User: The target is ribosomal RNA small subunit methyltransferase G from Cyanophyceae.

Target sequence: MPFSDLPNAAEIWQNTLAWQPNEQQQQKFAAFYQAMLTANSQFNLTRITDAKDFWEKHLWDALSGIQPWLTDLTLNPGALVVDIGSGAGVPGIPVALARPDWQVTLLEARRKKVSFLESLPQLLGLTNVNAVWSRAEDYHPQASFDLALVRAVGNIQQCLHFALPLVKPGGLVILYRGQFQASDNHDLEKELSHWQATLEQVLSWQTPLTGGTRHCLLIRRPGHAPRPH

Starting nanobody: EVQLVESGGGVVQPGGSLRLSCAASGFTFSTSAMYWYRQAAGIERELIARISRDGGTAYVDSVKGRFTISRDNSENTMYLQMNSLRAEDTGLYYCAALDFLSGAFSFKRYWGQGTLVTVSS

This is the structural model for those sequences.
């Protein structure tokens, strides 16, 4: 009795992200949802089990952060991407599904979550995903990724502490945030100065089903690392 | 200096047509994705149409079949042909660009100042 409960949301995808999944991607999104439900019945993987919440908070939210690169697959071909604190595979798995030419590393410190993440490539027919059981600060080699994705990992200071060392000089970090206000700007400015990094863009969204506020902060690591003596 | 200059807005009756233009300078137009946004009074700016650097187009459902986005790379100009206009199409229409730079994940976003379209009887 397999049946996907995910919304058929092609109009919402187009209206918000100027993109929509093809038939195969939609089937893999549904398979990802079912895989998450099955794992969640065995241990506490995520609080989100409703199909509409999963669609918005996991699929749509994940892809909103890469919206500039969703519709032209010639942009950033073969990019090396890390999802830090991937949890249930978000944002990493939706990103890997939307950009099958990117190589996505799912970095997760919790062993039970890593076991779930390791099951996903076979279940979803993905060849561009690798799960790694490691804390971000312990991952080697550093400075290896073109793009780092961070969602639901502490405050902005912690997110940048984990992500900036992992991207190449000139690499990009995307922080997925709910509220982003002027008070957060002051703390962010201190961290950017410390890392000599730049906030290049803020993508701002209203969530299409719940009307909430979401932001993606696009932060550039400087293109020149200081030389050692 | 980057400039996006919209023109072609005006007052039109329901069922009428307008053609908006967006003249671009100061960046590489031919390798940029181009967008039309619309902002009605009291609401957030909404995406209505996109044309990618390879010419692929997408539209929101409310304008499909009525609006046509196009680009002329030799004139660095994007267009929006708006037919069968309705009162709900009233708003400030903005041109926007994503200029994809040569670096990894490198882009800049630019906005025009907008052109007003008023559809009223």
């Amino acid at each position: 009795m397999p049946f996907s409960d995910l919304p058929n949301a092609a109009e919402i995808w187009q209206n918000t992200l100027a993109w929509q999944p093809n038939e195969q991607q939609q089937q893999k999104f549904a398979a990802f949802y079912q895989a998450m439900l099955t794992a969640n019945s065995q241990f506490n993987l995520t609080r989100i089990t409703d199909a509409k919440d999963f669609w918005e908070k996991h699929l749509w939210d994940a892809l909103s952060g890469i919206q500039p690169w969703l519709t032209d697959l010639t942009l950033n071909p073969g990019a090396l991407v890390v999802d830090i604190g991937s949890g249930a595979g978000v944002p990493g798995i939706p990103v890997a599904l939307a950009r099958p030419d990117w190589q996505v590393t799912l970095l997760e410190a919790r062993r039970k979550k890593v076991s779930f993440l390791e099951s996903l490539p076979q279940l979803l027919g993905l060849t561009n995903v690798n799960a790694v059981w490691s804390r971000a600060e312990d991952y080697h080699p550093q400075a290896s990724f073109d793009l780092a994705l961070v969602r639901a990992v502490g405050n902005i200071q912690q997110c940048l502490h984990f992500a900036l060392p992992l991207v190449k000089p000139g690499g990009l970090v995307i922080l997925y945030r709910g509220q982003f206000q002027a008070s957060d700007n002051h703390d962010l400015e201190k961290e950017l100065s410390h890392w000599q990094a730049t906030l290049e863009q803020v993508l701002s969204w209203q969530t299409p089903l719940t009307g909430g506020t979401r932001h993606c902060l696009l932060i550039r690591r400087p293109g020149h690392a200081p030389r050692p003596h | 200096e980057v400039q996006l200059v919209e023109s072609g807005g005006g007052v039109v009756q329901p069922g009428g047509s307008l053609r908006l233009s967006c003249a671009a300078s100061g960046f590489t137009f031919s390798t940029s994705a181009m967008y039309w946004y619309r902002q009605a009074a009291g609401i957030e700016r909404e995406l209505i149409a996109r044309i990618s650097r390879d010419g692929g187009t997408a539209y929101v459902d409310s304008v499909k079949g009525r609006f046509t986005i196009s680009r002329d790379n030799s004139e660095n100009t994007m267009y929006l042909q708006m037919n069968s206009l309705r009162a709900e199409d009233t708003g400030l229409y903005y041109c926007a660009a994503l200029d994809f730079l040569s670096g990894a994940f490198s882009f800049k976003r630019y906005w025009g100042q907008g052109t007003l379209v008023t559809v009223s009887s």

Expert: Every gain, loss or lack of change described here, like every structure, is computed rather than measured.

User: Numbering each chain sequentially, what happens if the binder's Phe107 is mutated to Met?

Expert: The modelled interaction gets much weaker. In CDR3, Phe107 rests against the target's Pro68, Trp69, Gln201 and Leu218, whereas the mutant cannot be placed reliably. A flexible methionine probably fails to replace the ring's broad, rigid surface.

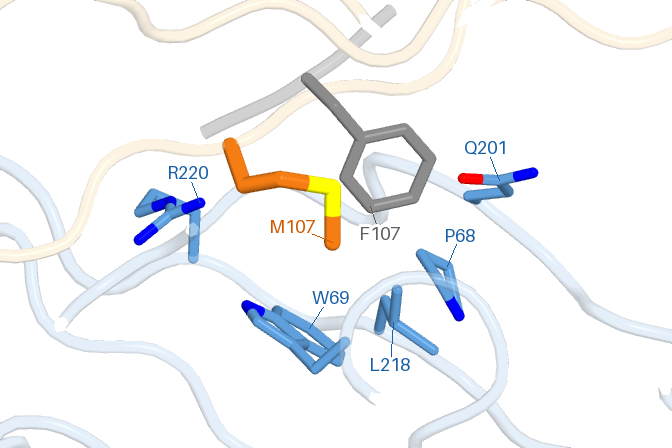
Phe107 to Met, with the old side chain gray, the new one orange, and target residues Pro68, Trp69, Gln201, Leu218 and Arg220 blue. These views use one predicted model apiece and draw its polar contacts as dashes; only those that persist from model to model count as bonds in the text.

User: What about Arg53 to Tyr, in CDR2?

Expert: This is expected to reduce affinity sharply. Arg53 forms a salt bridge with the target's Asp72, hydrogen-bonds to Thr74 and lies against Leu75. With tyrosine, which cannot supply the positive charge, no dependable binding arrangement emerges.

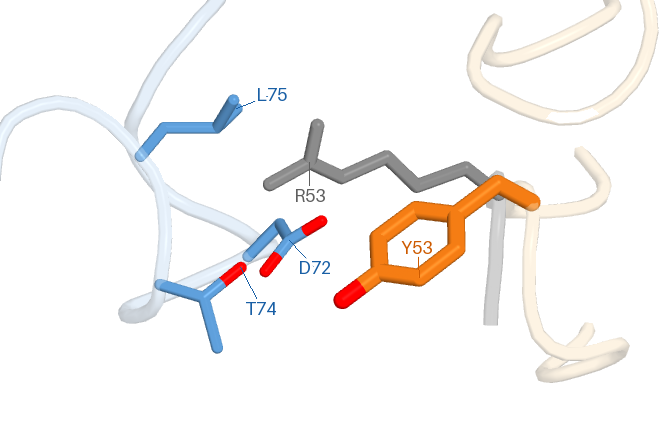
Arg53 to Tyr, overlaid on the earlier design's pose, with target residues Asp72, Thr74 and Leu75.

User: And Arg53 to Ser?

Expert: Predicted binding is again far weaker, with no convincing placement. Since both a large and a small neutral residue fare badly, arginine's charge and reach toward the target's Asp72 probably matter. The starting nanobody remains the best design so far.

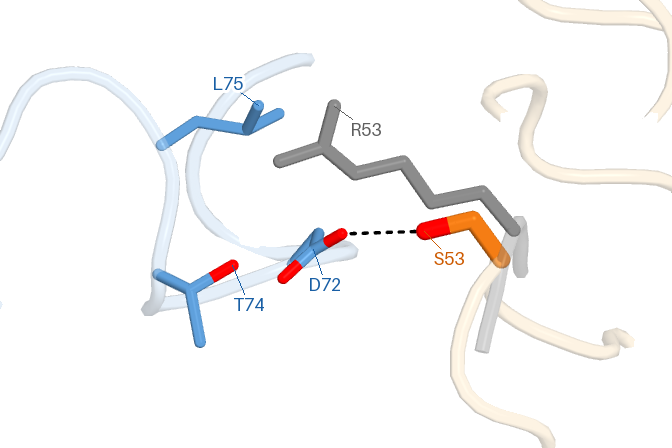
Arg53 to Ser beside target residues Asp72, Thr74 and Leu75.

User: What does Arg109 to Phe do in CDR3?

Expert: It is expected to reduce affinity, so Arg109 stays. The arginine only grazes the target's Pro68 and Gln201, and phenylalanine makes no lasting contact. Such marginal contacts do little to explain the loss.

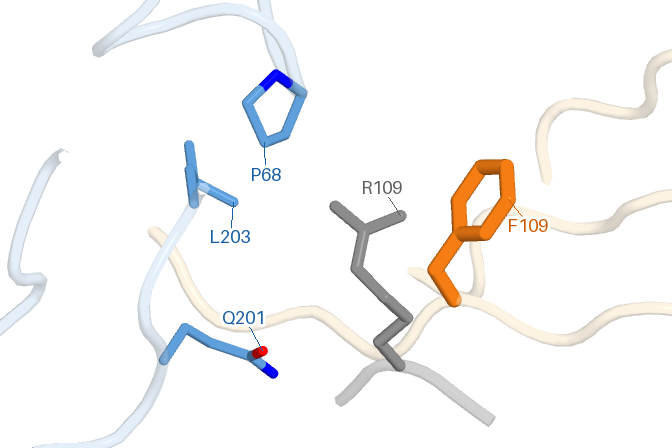
Arg109 to Phe with target residues Pro68, Gln201 and Leu203.

User: How does Ser52 to Asn fare in CDR2?

Expert: The modelled interaction gets much stronger. Serine has no persistent partner, while asparagine hydrogen-bonds to both the backbone and side chain of the target's Thr71. Its amide seems to span a gap that serine cannot. This mutant becomes the best design so far.

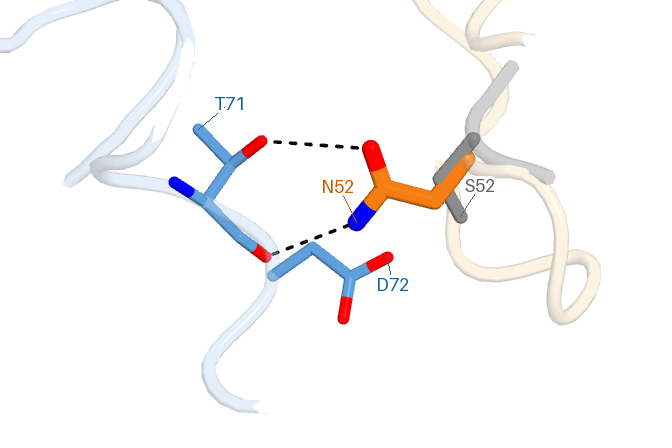
Ser52 to Asn beside target residues Thr71 and Asp72.

User: With Asn52 in place, what about Leu101 to Phe?

Expert: Predicted affinity falls, and Leu101 is kept. Neither side chain at this CDR3 position consistently touches the target, so the contacts leave the result unexplained.

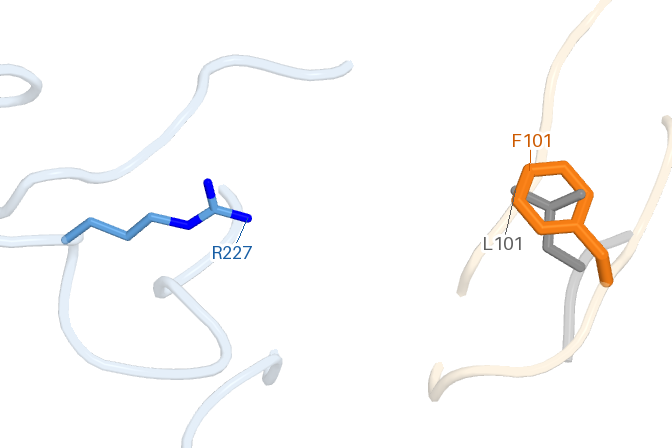
Leu101 to Phe with target residue Arg227.

User: What happens with Phe105 to Tyr, also in CDR3?

Expert: A large drop in affinity is expected. Phe105 nestles among the target's Trp69, Asn76, Ala79, Trp102, Asp146, Leu147 and Leu172, while its backbone hydrogen-bonds to Asn76 and Arg220. The mutant has no reliable bound position and is dropped. This largely nonpolar pocket may lack room or a suitable partner for the added hydroxyl.

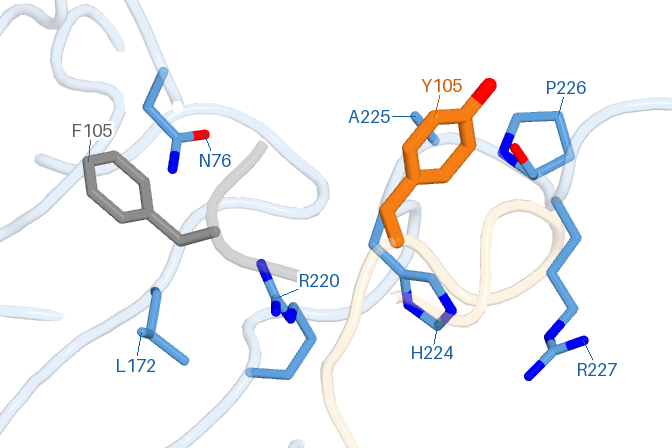
Phe105 to Tyr, overlaid on the earlier design's pose, with target residues including Asn76, Leu172 and Arg220.

User: And Ser102 to Ile, in the same loop?

Expert: The modelled interaction becomes far weaker, so Ser102 stays. Serine makes no stable target contact, and isoleucine merely brushes the target's Leu75. Elsewhere, the binder's Arg53 loses its packing against Leu75, its Phe105 loses the backbone hydrogen bond to Asn76, and its Ser106 loses a hydrogen bond to Arg220. The branched side chain may distort the loop.

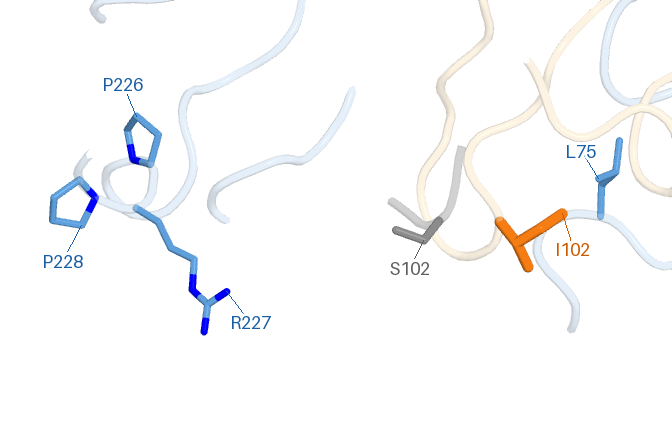
Ser102 to Ile with target residues Leu75, Pro226, Arg227 and Pro228.

User: What does Phe105 to Val do?

Expert: It is expected to reduce affinity greatly and is not kept. No trustworthy complex emerges, and valine is probably too short to fill the pocket around the target's Trp69, Leu147 and Leu172. Together with the tyrosine mutant, this suggests a close fit to an unsubstituted ring.

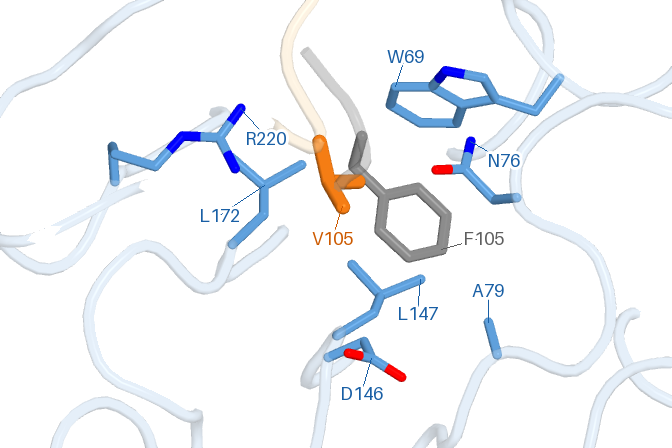
Phe105 to Val, overlaid on the earlier design's pose, with target residues including Trp69, Ala79, Leu147 and Leu172.

User: How about Ala58 to Leu, in CDR2?

Expert: This mutation is expected to enhance affinity. Alanine touches only the target's Ala18, while leucine also reaches Gln14 and Trp19, plausibly burying more surface. The binder's framework residue Asp61 also gains backbone and side-chain hydrogen bonds to Gln14, which may contribute. Leu58 joins Asn52 in the best design so far.

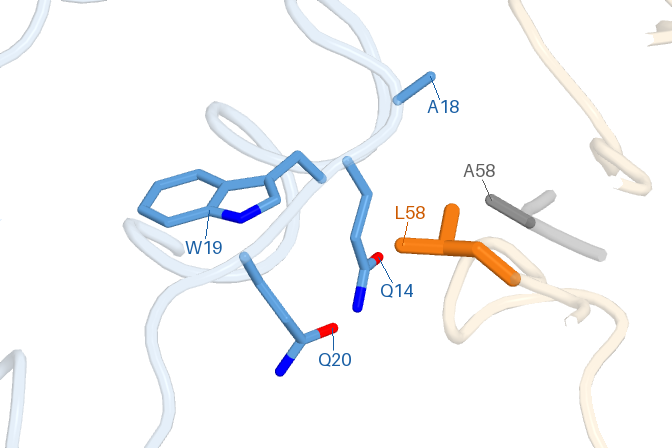
Ala58 to Leu with target residues Gln14, Ala18, Trp19 and Gln20.

User: What follows from Gly103 to Arg, in CDR3?

Expert: The modelled interaction gets stronger, and Arg103 is carried forward. Glycine has no regular contact, whereas arginine forms a salt bridge with the target's Glu200 and leans against its Arg220. These gains apparently outweigh both the closeness of two positive charges and the loss of the hydrogen bond from the binder's Ser106 to Arg220.

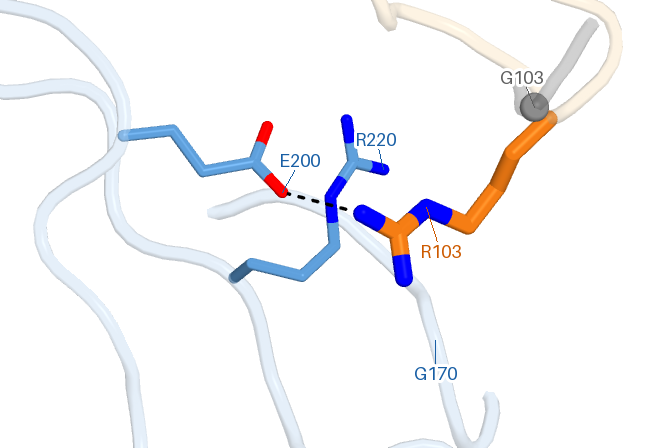
Gly103 to Arg with target residues Gly170, Glu200 and Arg220.

User: And next door, Ala104 to Asp?

Expert: Predicted affinity drops steeply, so Ala104 remains. Its backbone hydrogen-bonds to the target's Arg220, while the mutant cannot be positioned with confidence. A carboxylate may be costly to bury beside the binder's Phe105, or may disturb the loop's shape.

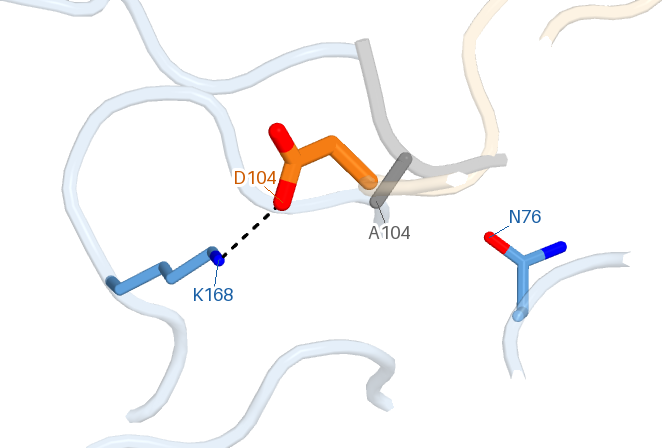
Ala104 to Asp with target residues Asn76 and Lys168.

User: What does the reversal, Asn52 to Ser, do in this design?

Expert: It is expected to reduce affinity. Asn52 hydrogen-bonds to the target's Thr71 and rests against Asp72, but serine only skims them. The binder's Tyr35 gains contact with the target's Ala18, apparently too little to compensate. This supports the value of the amide's hydrogen bonds, and Asn52 stays.

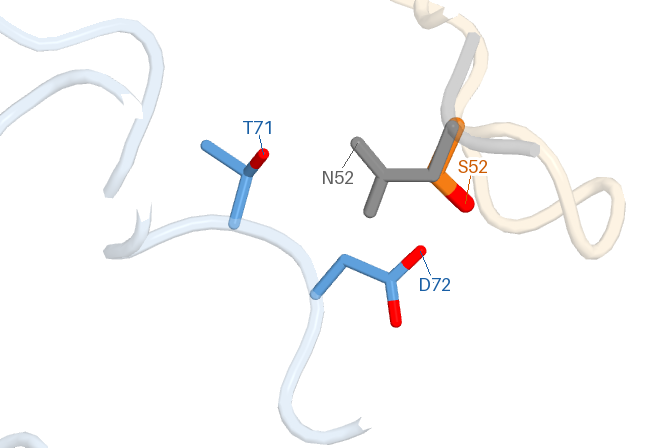
Asn52 to Ser beside target residues Thr71 and Asp72.

User: What about Tyr59 to Thr, in CDR2?

Expert: The modelled interaction is essentially unchanged. Either residue makes only glancing contact with the target's Gln14, suggesting that the ring contributes little. The binder's Phe100 loses its packing against the target's Pro68 without an evident net cost. The best design so far keeps Tyr59.

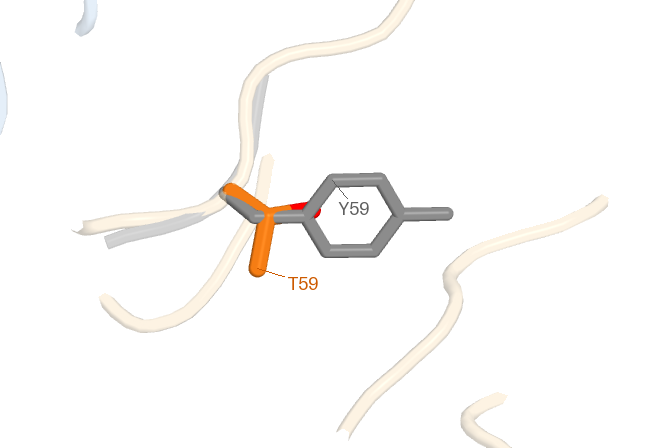
Tyr59 to Thr, with no target residue close enough to be drawn.

User: Which design is best overall?

Expert: It combines Ser52 to Asn, Ala58 to Leu and Gly103 to Arg. Its interface is confidently modelled, and it is predicted to bind much more strongly than the starting nanobody.

Final sequence: EVQLVESGGGVVQPGGSLRLSCAASGFTFSTSAMYWYRQAAGIERELIARINRDGGTLYVDSVKGRFTISRDNSENTMYLQMNSLRAEDTGLYYCAALDFLSRAFSFKRYWGQGTLVTVSS

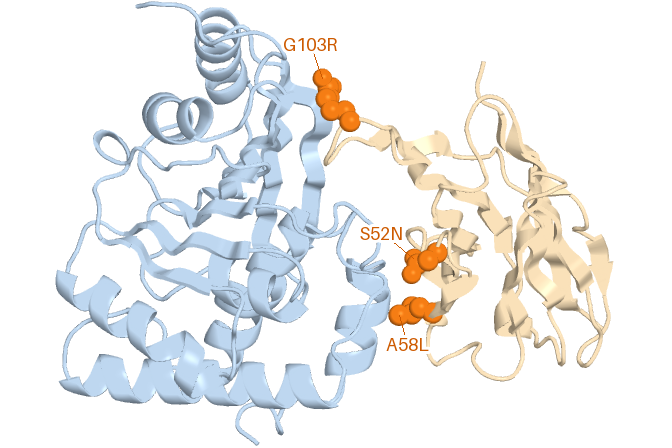
The whole final complex, with the target pale blue, the binder pale orange and side chains that differ from the start as orange spheres.

User: What does this target want from a binder?

Expert: The predictions favor an aromatic CDR3 core, with Phe105 in the pocket lined by the target's Trp69, Trp102, Leu147 and Leu172, and Phe107 against its Pro68, Trp69 and Leu218. In CDR2, they favor a long, positive side chain at 53 for the target's Asp72, an amide at 52 for its Thr71, and a nonpolar leucine at 58 for its Gln14, Ala18 and Trp19. Arginine at binder position 103 adds a partner for the target's Glu200.

They argue against enlarging or shrinking the binder's Phe105, trading the ring at 107 for methionine, or removing the charge at 53. They also disfavor isoleucine at 102 and aspartate at 104, where small, uncharged residues do better, and phenylalanine at 101 or 109, where it finds no lasting partner on the target.